Designing a nanobody against a DUF1232 protein

The starting design is a 119-residue nanobody, modelled against a DUF1232 domain-containing protein from Bacteroidales. All structures and binding effects here are computed, not measured, and may be mistaken.

Target sequence: MDILSNVFGSPEQLWQYIKQYAVKAGRETTRTVLELYYVVKAPTTPVVDKVIIIGALAYQLLPKDLLSRNKFGILGLADNVATLAIAYNRVKHRVTPEIRTQVEDILNQWFTLIP

Starting nanobody, numbered sequentially along the chain: QVQLQESGGGLVQAGGSLRLSCAASGSFSRGFYMGWYRQAPGKLRELVAAIILSRIKIYADSVKGRFTISRDNAKNTVYLQMNSLKAEDTAVYYCNAVVADRDDFYDYWGQGTQVTVSS

Predicted starting complex, target first:
């Protein structure tokens, strides 16, 4: 089952949301999002953890008009950045050296406006 | 603490319908996700359907077009309408909720309800 495509339409669409997000978020918040992206794609990640990651990414990345308008829906969460950090803490043990290397390469590419 | 209570399981003929309910009770907190898993004998537990962030509905490919998930926010209850049931839908169905708290996500599971589809 591809939960990611169910929520975001496709992996390519999610990638575009992350890329647009990176412009505003800065390197370290973008690192967290990218690491979560690769953890959710890993076949070994449990389905419950995938749902948690995808929910946190959706809360961070999707336009608010695509999310619940119920004022009691996710009001218990402090904000979408805190939610992202909590999701990361749950799954950070699944961030492998390979994922860290892939993410670092992408960050260097996206944030290489340094002389 | 959240407690989940499933109901609506039973025996049904192939092609028939059942509606499962899962009511959340206990120390109320905000639902991040509620959904249904199932487990047939000798198989791993699999996701059937879920509602994420109170709006985004997801379905396993094997049930798309036949099953519909819905939520009654006032009752903290999620429903699974199961139509056009097949023998391969026979399983124990488990309700699952994930609740966000200050510093973690907590997942809760119901005890399960048996669905048996006879030919």
């Amino acid at each position: 089952m591809d939960i990611l495509s169910n929520v975001f339409g496709s992996p390519e669409q999610l990638w575009q949301y992350i890329k647009q997000y990176a412009v505003k978020a800065g390197r370290e918040t973008t690192r967290t999002v990218l690491e979560l992206y690769y953890v959710v794609k890993a076949p070994t990640t449990p389905v419950v953890d995938k749902v948690i990651i995808i929910g946190a990414l959706a809360y961070q990345l999707l336009p608010k008009d695509l999310l619940s308008r119920n004022k009691f829906g996710i009001l218990g969460l402090a904000d979408n950045v805190a939610t992202l950090a909590i999701a990361y803490n749950r799954v950070k043990h699944r961030v492998t050296p390979e994922i860290r290397t892939q993410v670092e390469d992408i960050l260097n590419q996206w944030f290489t406006l340094i002389p | 603490q959240v407690q989940l209570q499933e109901s609506g399981g039973g025996l049904v003929q192939a092609g028939g319908s059942l509606r499962l309910s899962c009511a959340a009770s206990g120390s109320f907190s905000r639902g991040f996700y509620m959904g249904w898993y199932r487990q047939a004998p000798g198989k791993l537990r699999e996701l059937v359907a879920a509602i994420i962030l109170s709006r985004i509905k997801i379905y396993a490919d094997s049930v798309k077009g036949r099953f519909t998930i819905s939520r009654d926010n006032a009752k903290n209850t999620v429903y699974l309408q199961m139509n056009s049931l097949k023998a391969e839908d026979t399983a124990v169905y488990y309700c699952n909720a994930v609740v966000a708290d200050r510093d973690d996500f907590y997942d809760y599971w119901g005890q399960g309800t048996q669905v048996t589809v006879s030919s």

The nanobody sits on a largely hydrophobic, helical surface. Its F32 and Y33 in CDR1 rest on target V51, I52 and G55, while CDR2 reaches target Y59, L67 and the N-terminal helix. In CDR3, F105 lies against target I52, I86, A87 and R90, and D107 forms a salt bridge with that arginine. Each design mutates the best sequence so far, called the parent sequence.

1. What happens with I52->Y and Y59->N in CDR2, plus D104->L in CDR3? The design is predicted to impair binding severely and has no reliable pose. In the parent, binder I52 packs on target V51, while the other mutated residues only graze the target. Tyrosine may be too bulky there, but it is not tested alone.

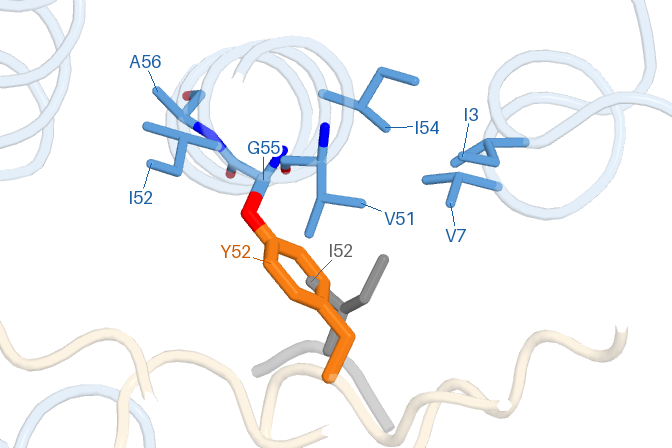
I52->Y near target V51, I52 and G55, with the old side chain gray, the new one orange and target residues blue. These views use one predicted model apiece and draw its polar contacts as dashes; the description keeps to bonds found in a majority of the models.

2. How do R30->G and F32->L in CDR1 fare with A100->K in CDR3? They are predicted to be strongly deleterious, leaving the nanobody's placement uncertain. The original residues touch target L75, I52 and G55, and L77, respectively. Trimming side chains while adding a charge could disrupt this greasy patch.

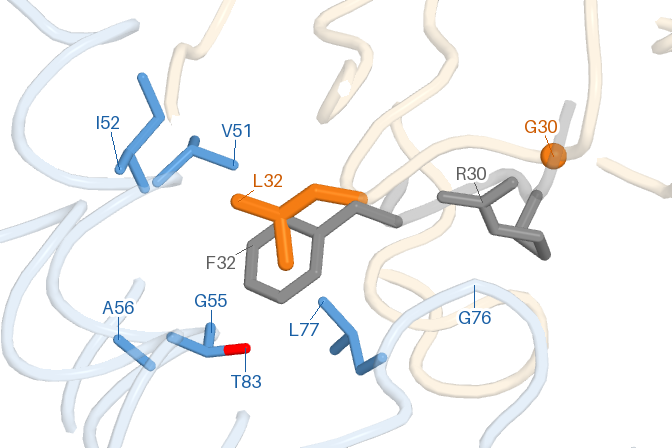
F32->L and R30->G with target I52, G55, G76 and L77.

3. What does V98->I do in CDR3? It is predicted to improve binding. Valine reaches target I52, and isoleucine adds target V51, probably because its extra carbon fills hydrophobic space. The gain comes even though binder L47 and I52 lose packing and D107 loses its salt bridge. This design becomes the parent sequence.

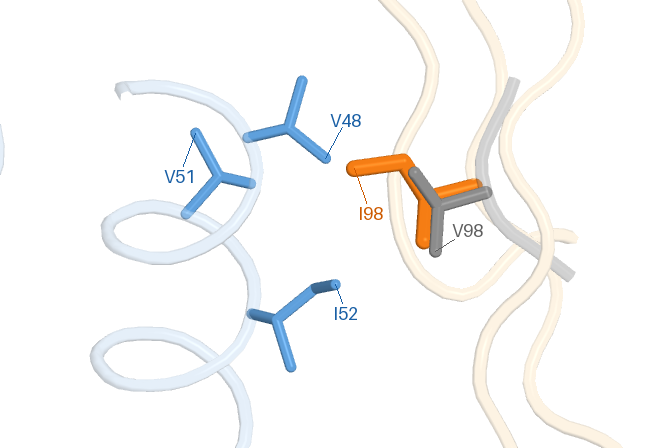
V98->I beside target V48, V51 and I52.

4. What about Y33->T in CDR1 with I98->L and F105->V in CDR3? The combination is predicted to be deleterious. T33 still meets target V51, but L98 trades that residue for V48, and V105 no longer reaches target A87. The salt bridge to target R90 passes from binder D104, which holds it in the parent, to D107. A poorer hydrophobic fit is a plausible cause.

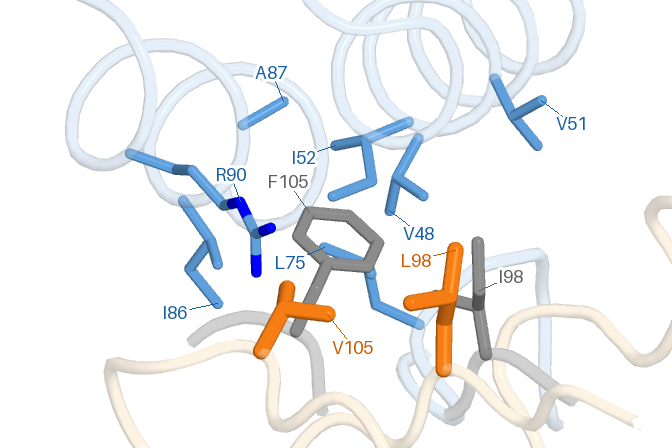
F105->V and I98->L among target V48, V51, I52, I86 and A87.

5. Where do I52->L and Y59->K in CDR2 lead, together with D107->F in CDR3? Binding is predicted to be greatly impaired, and no dependable complex emerges. The parent's I52 and Y59 hardly touch the target, whereas its D107 lies against target V48. A large ring might crowd that spot, though the CDR2 changes could equally be responsible.

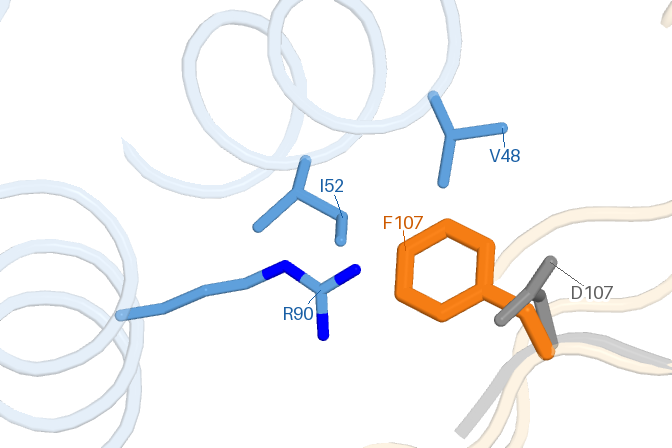
D107->F laid onto the parent's pose, near target V48, I52 and R90.

6. Does G31->L in CDR1 make a difference? It is predicted to impair binding. Neither residue makes a lasting target contact, and neighboring R30 gains one with target G76, so contacts do not explain the loss. The loop may need glycine's backbone freedom.

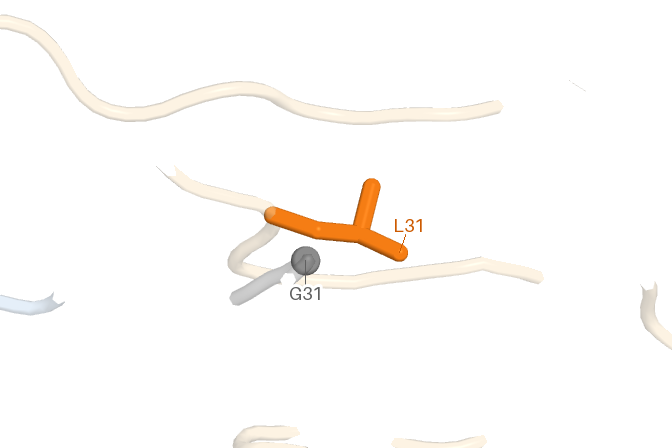
G31->L, with no target residue close enough to draw.

7. What is the effect of D101->P and D103->Y in CDR3? The pair is predicted to be deleterious. Both positions only brush target I86 before and after, while binder F32 gains packing on target A56 and L77. The cost may lie in loop shape, which proline restricts, since the contacts offer no explanation.

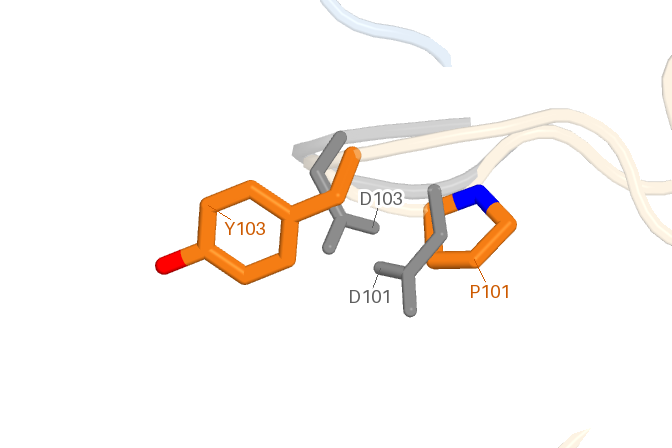
D101->P and D103->Y, with no target residue near enough to show.

8. How does Y59->Q in CDR2 combine with D103->E and F105->L in CDR3? The result is predicted to be highly deleterious, with no trustworthy binding geometry. Binder Y59 and D103 are peripheral in the parent, but F105 spans target I52, I86 and A87. That makes the lost ring a likely suspect.

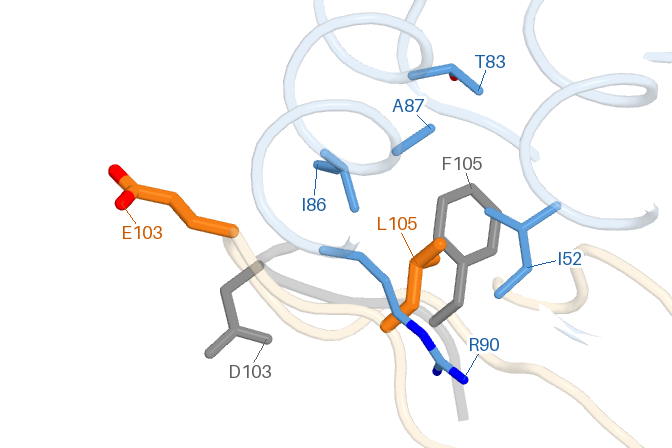
F105->L and D103->E with target I52, I86, A87 and R90.

9. What comes of S54->L in CDR2 and F105->S in CDR3? These mutations are predicted to impair binding sharply. L54 finds target F72, where serine only skimmed S68. S105 hydrogen-bonds to target R90 but gives up all of phenylalanine's packing, and a small polar group seems a poor substitute on this nonpolar surface.

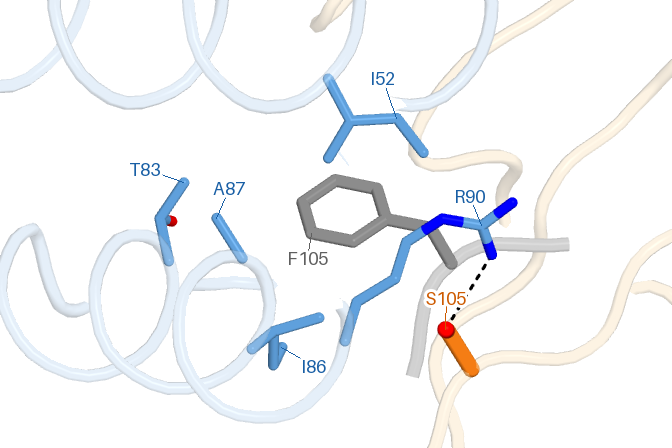
F105->S facing target I52, I86, A87 and R90.

10. What if F32->H in CDR1 accompanies D103->T in CDR3? The design is predicted to impair binding. Phenylalanine rests on target I52 and G55, whereas the more polar histidine keeps no stable contact. Position 103 stays at the edge of target I86, so the change at 32 is the likelier cause.

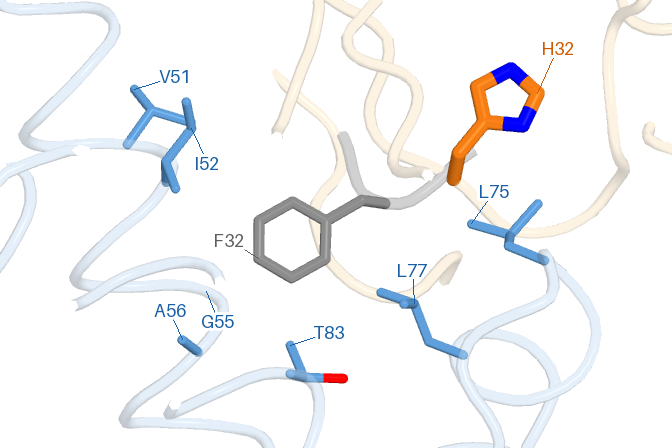
F32->H near target I52, G55 and L77.

11. What does F105->V in CDR3 do on its own? It is predicted to be strongly deleterious, and the pose becomes unreliable. Valine is probably too short to replace the ring across target I52, I86 and A87. Design 4 contains the same mutation and suffers less, so the size of the penalty appears to depend on context.

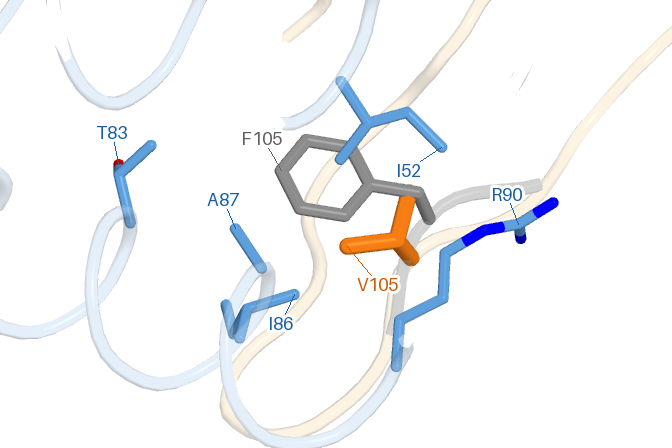
F105->V with target I52, T83, I86, A87 and R90.

12. How do Y33->R, L53->F and D107->Y, one in each CDR, play out? Together they are predicted to impair binding heavily, with no convincing placement on the target. The parent residues contact target V51, the A58/Y59/L67 cluster and V48, respectively. A charge beside V51 or crowding by either new ring could account for this.

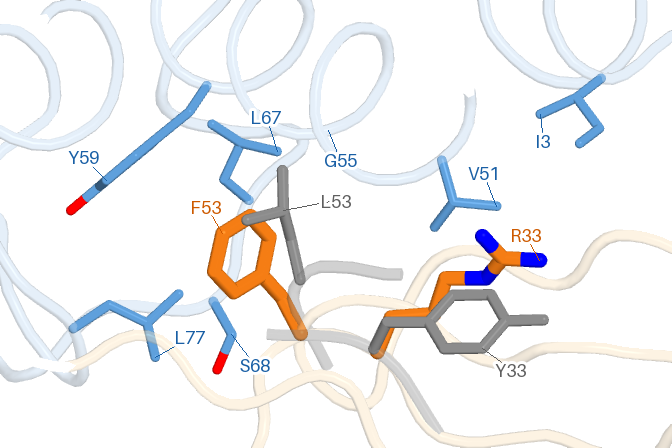
L53->F and Y33->R laid onto the parent's pose, near target V51, Y59 and L67.

13. What follows from F32->W in CDR1, R55->F in CDR2 and D104->W in CDR3? The set is predicted to be deleterious. W32 reaches target A56, F72 and T83 but leaves I52, while F55 keeps target L66 and L67 and adds N70. W104 packs on target N89 and R90, and the salt bridge shifts to binder D107. Broader contact need not mean a better fit.

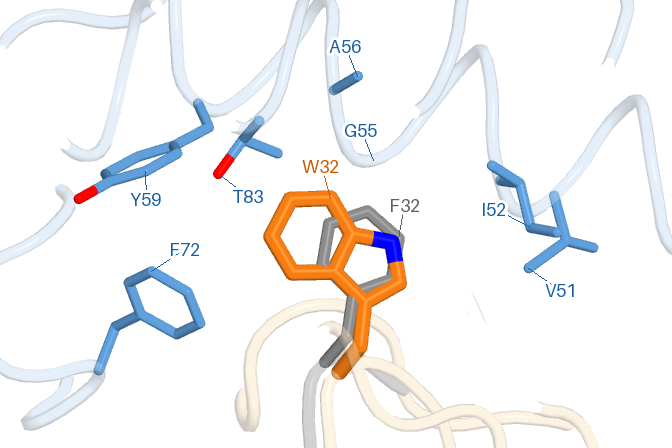
F32->W among target I52, G55, A56, F72 and T83.

14. How does CDR3 respond to D101->E and D107->G? A large impairment of binding is predicted, and the complex cannot be modelled with confidence. Binder D101 scarcely meets target I86, while D107 contacts V48. Glycine removes that side chain and may also loosen the loop's base.

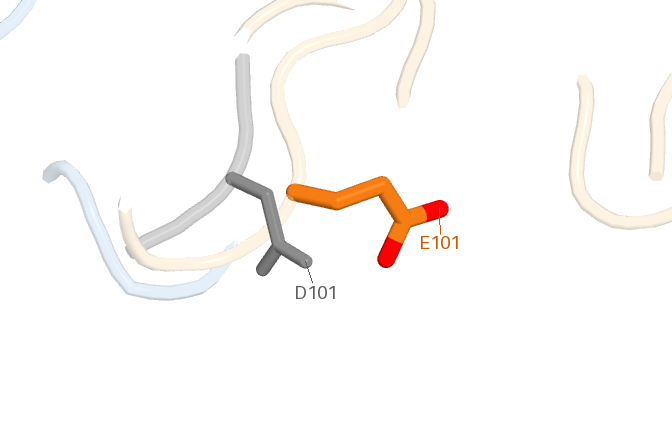
D101->E, with no target residue within drawing range.

15. What about I52->P in CDR2 with I98->S and D104->N in CDR3? This design is predicted to be severely deleterious and lacks a credible pose. Serine removes the hydrophobic bulk facing target V51 and I52, asparagine removes the charge paired with target R90, and proline may distort CDR2. Their effects cannot be separated.

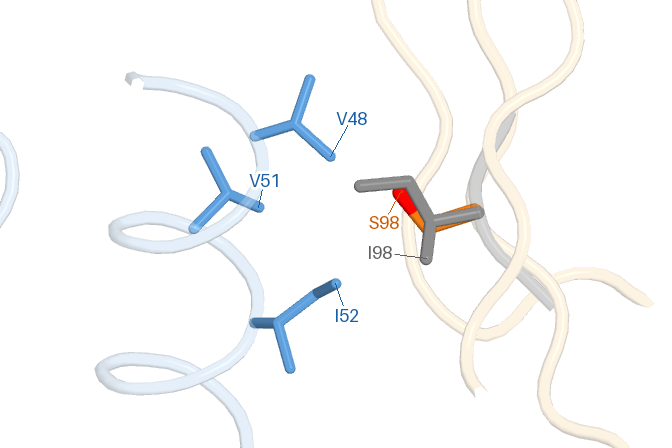
I98->S laid onto the parent's pose, beside target V48, V51 and I52.

16. What happens when S54->N and R55->K in CDR2 join A100->Q in CDR3? They are predicted to be beneficial. N54 remains peripheral, and K55 keeps target L66 but loses L67. Where the parent's alanine has no steady contact, Q100 packs on target L77 and I86 and hydrogen-bonds to T83 and the A78 backbone. Glutamine's reach and neutral amide could explain the gain, although it is not isolated. All three mutations enter the parent sequence.

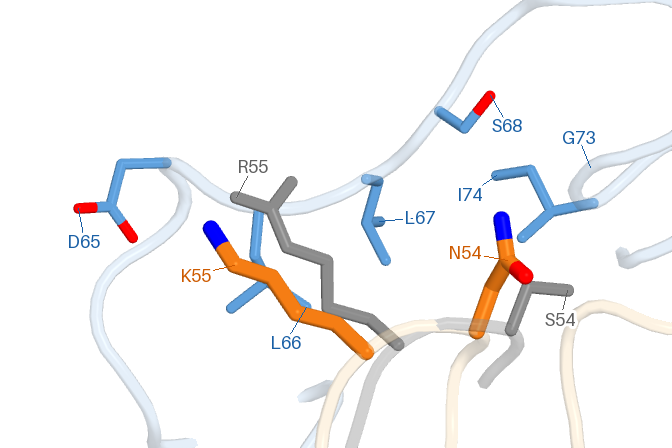
R55->K and S54->N near target L66, L67, S68 and I74.

17. Does I56->L in CDR2 change anything? It is predicted to be neutral. Isoleucine touches target V7, while leucine turns to target L62 and L67, apparently exchanging one hydrophobic contact for a comparable one. The parent sequence keeps I56.

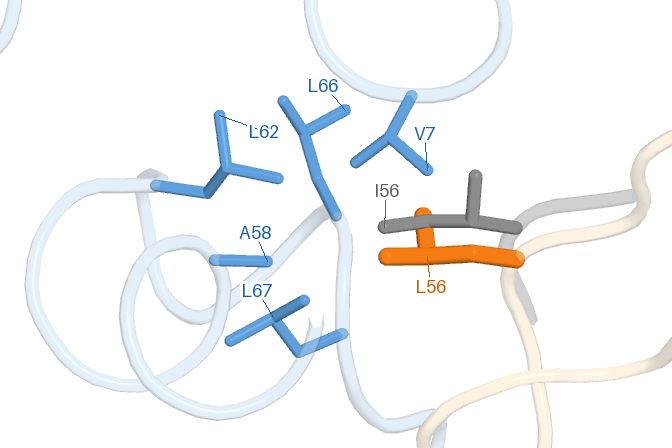
I56->L with target V7, L62 and L67.

18. What do D103->T and D107->V do in CDR3? The pair is predicted to improve binding. T103 still only grazes target I86, and V107 takes over aspartate's contact with target V48. Elsewhere, binder A60 gains packing on target M1, and Q100 on T83. A compact nonpolar group probably suits V48 better than a charge does, though neither mutation is tested alone. Both are kept.

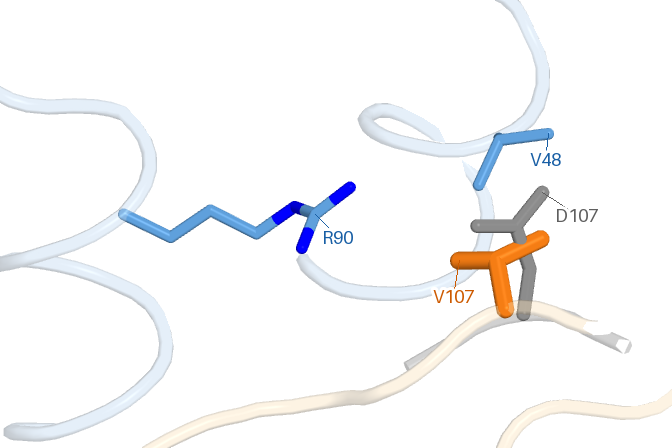
D107->V near target V48 and R90.

Design 18 is the best overall, with a confidently modelled interface and predicted binding far better than the start. It carries S54->N, R55->K, V98->I, A100->Q, D103->T and D107->V.

Final sequence: QVQLQESGGGLVQAGGSLRLSCAASGSFSRGFYMGWYRQAPGKLRELVAAIILNKIKIYADSVKGRFTISRDNAKNTVYLQMNSLKAEDTAVYYCNAIVQDRTDFYVYWGQGTQVTVSS

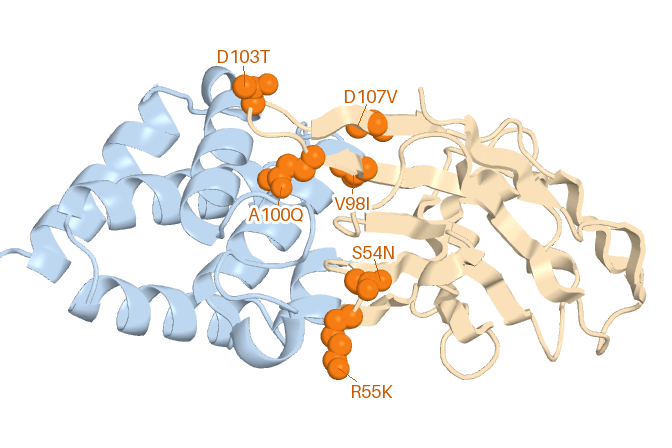
The final complex, with the target pale blue, the binder pale orange and side chains that differ from the start as orange spheres.

Against this target, the predictions favor well-fitted hydrophobic side chains. The clearest cases are binder F105, spanning target I52, I86 and A87, and I98, against target V51 and I52. The favored design also keeps aromatic F32 and Y33 on that central helix, aliphatic L53, I56 and I58 in CDR2, and compact V107 on target V48. Its polar contacts have specific partners: binder Q100 bonds to target T83 and the A78 backbone, and D104 pairs with target R90.

The predictions argue against shrinking binder F105 or putting leucine at G31. With less certainty, because these mutations come in groups, they also disfavor replacing binder F32, I52, Y59 or D104, and placing glycine or a large aromatic at 107.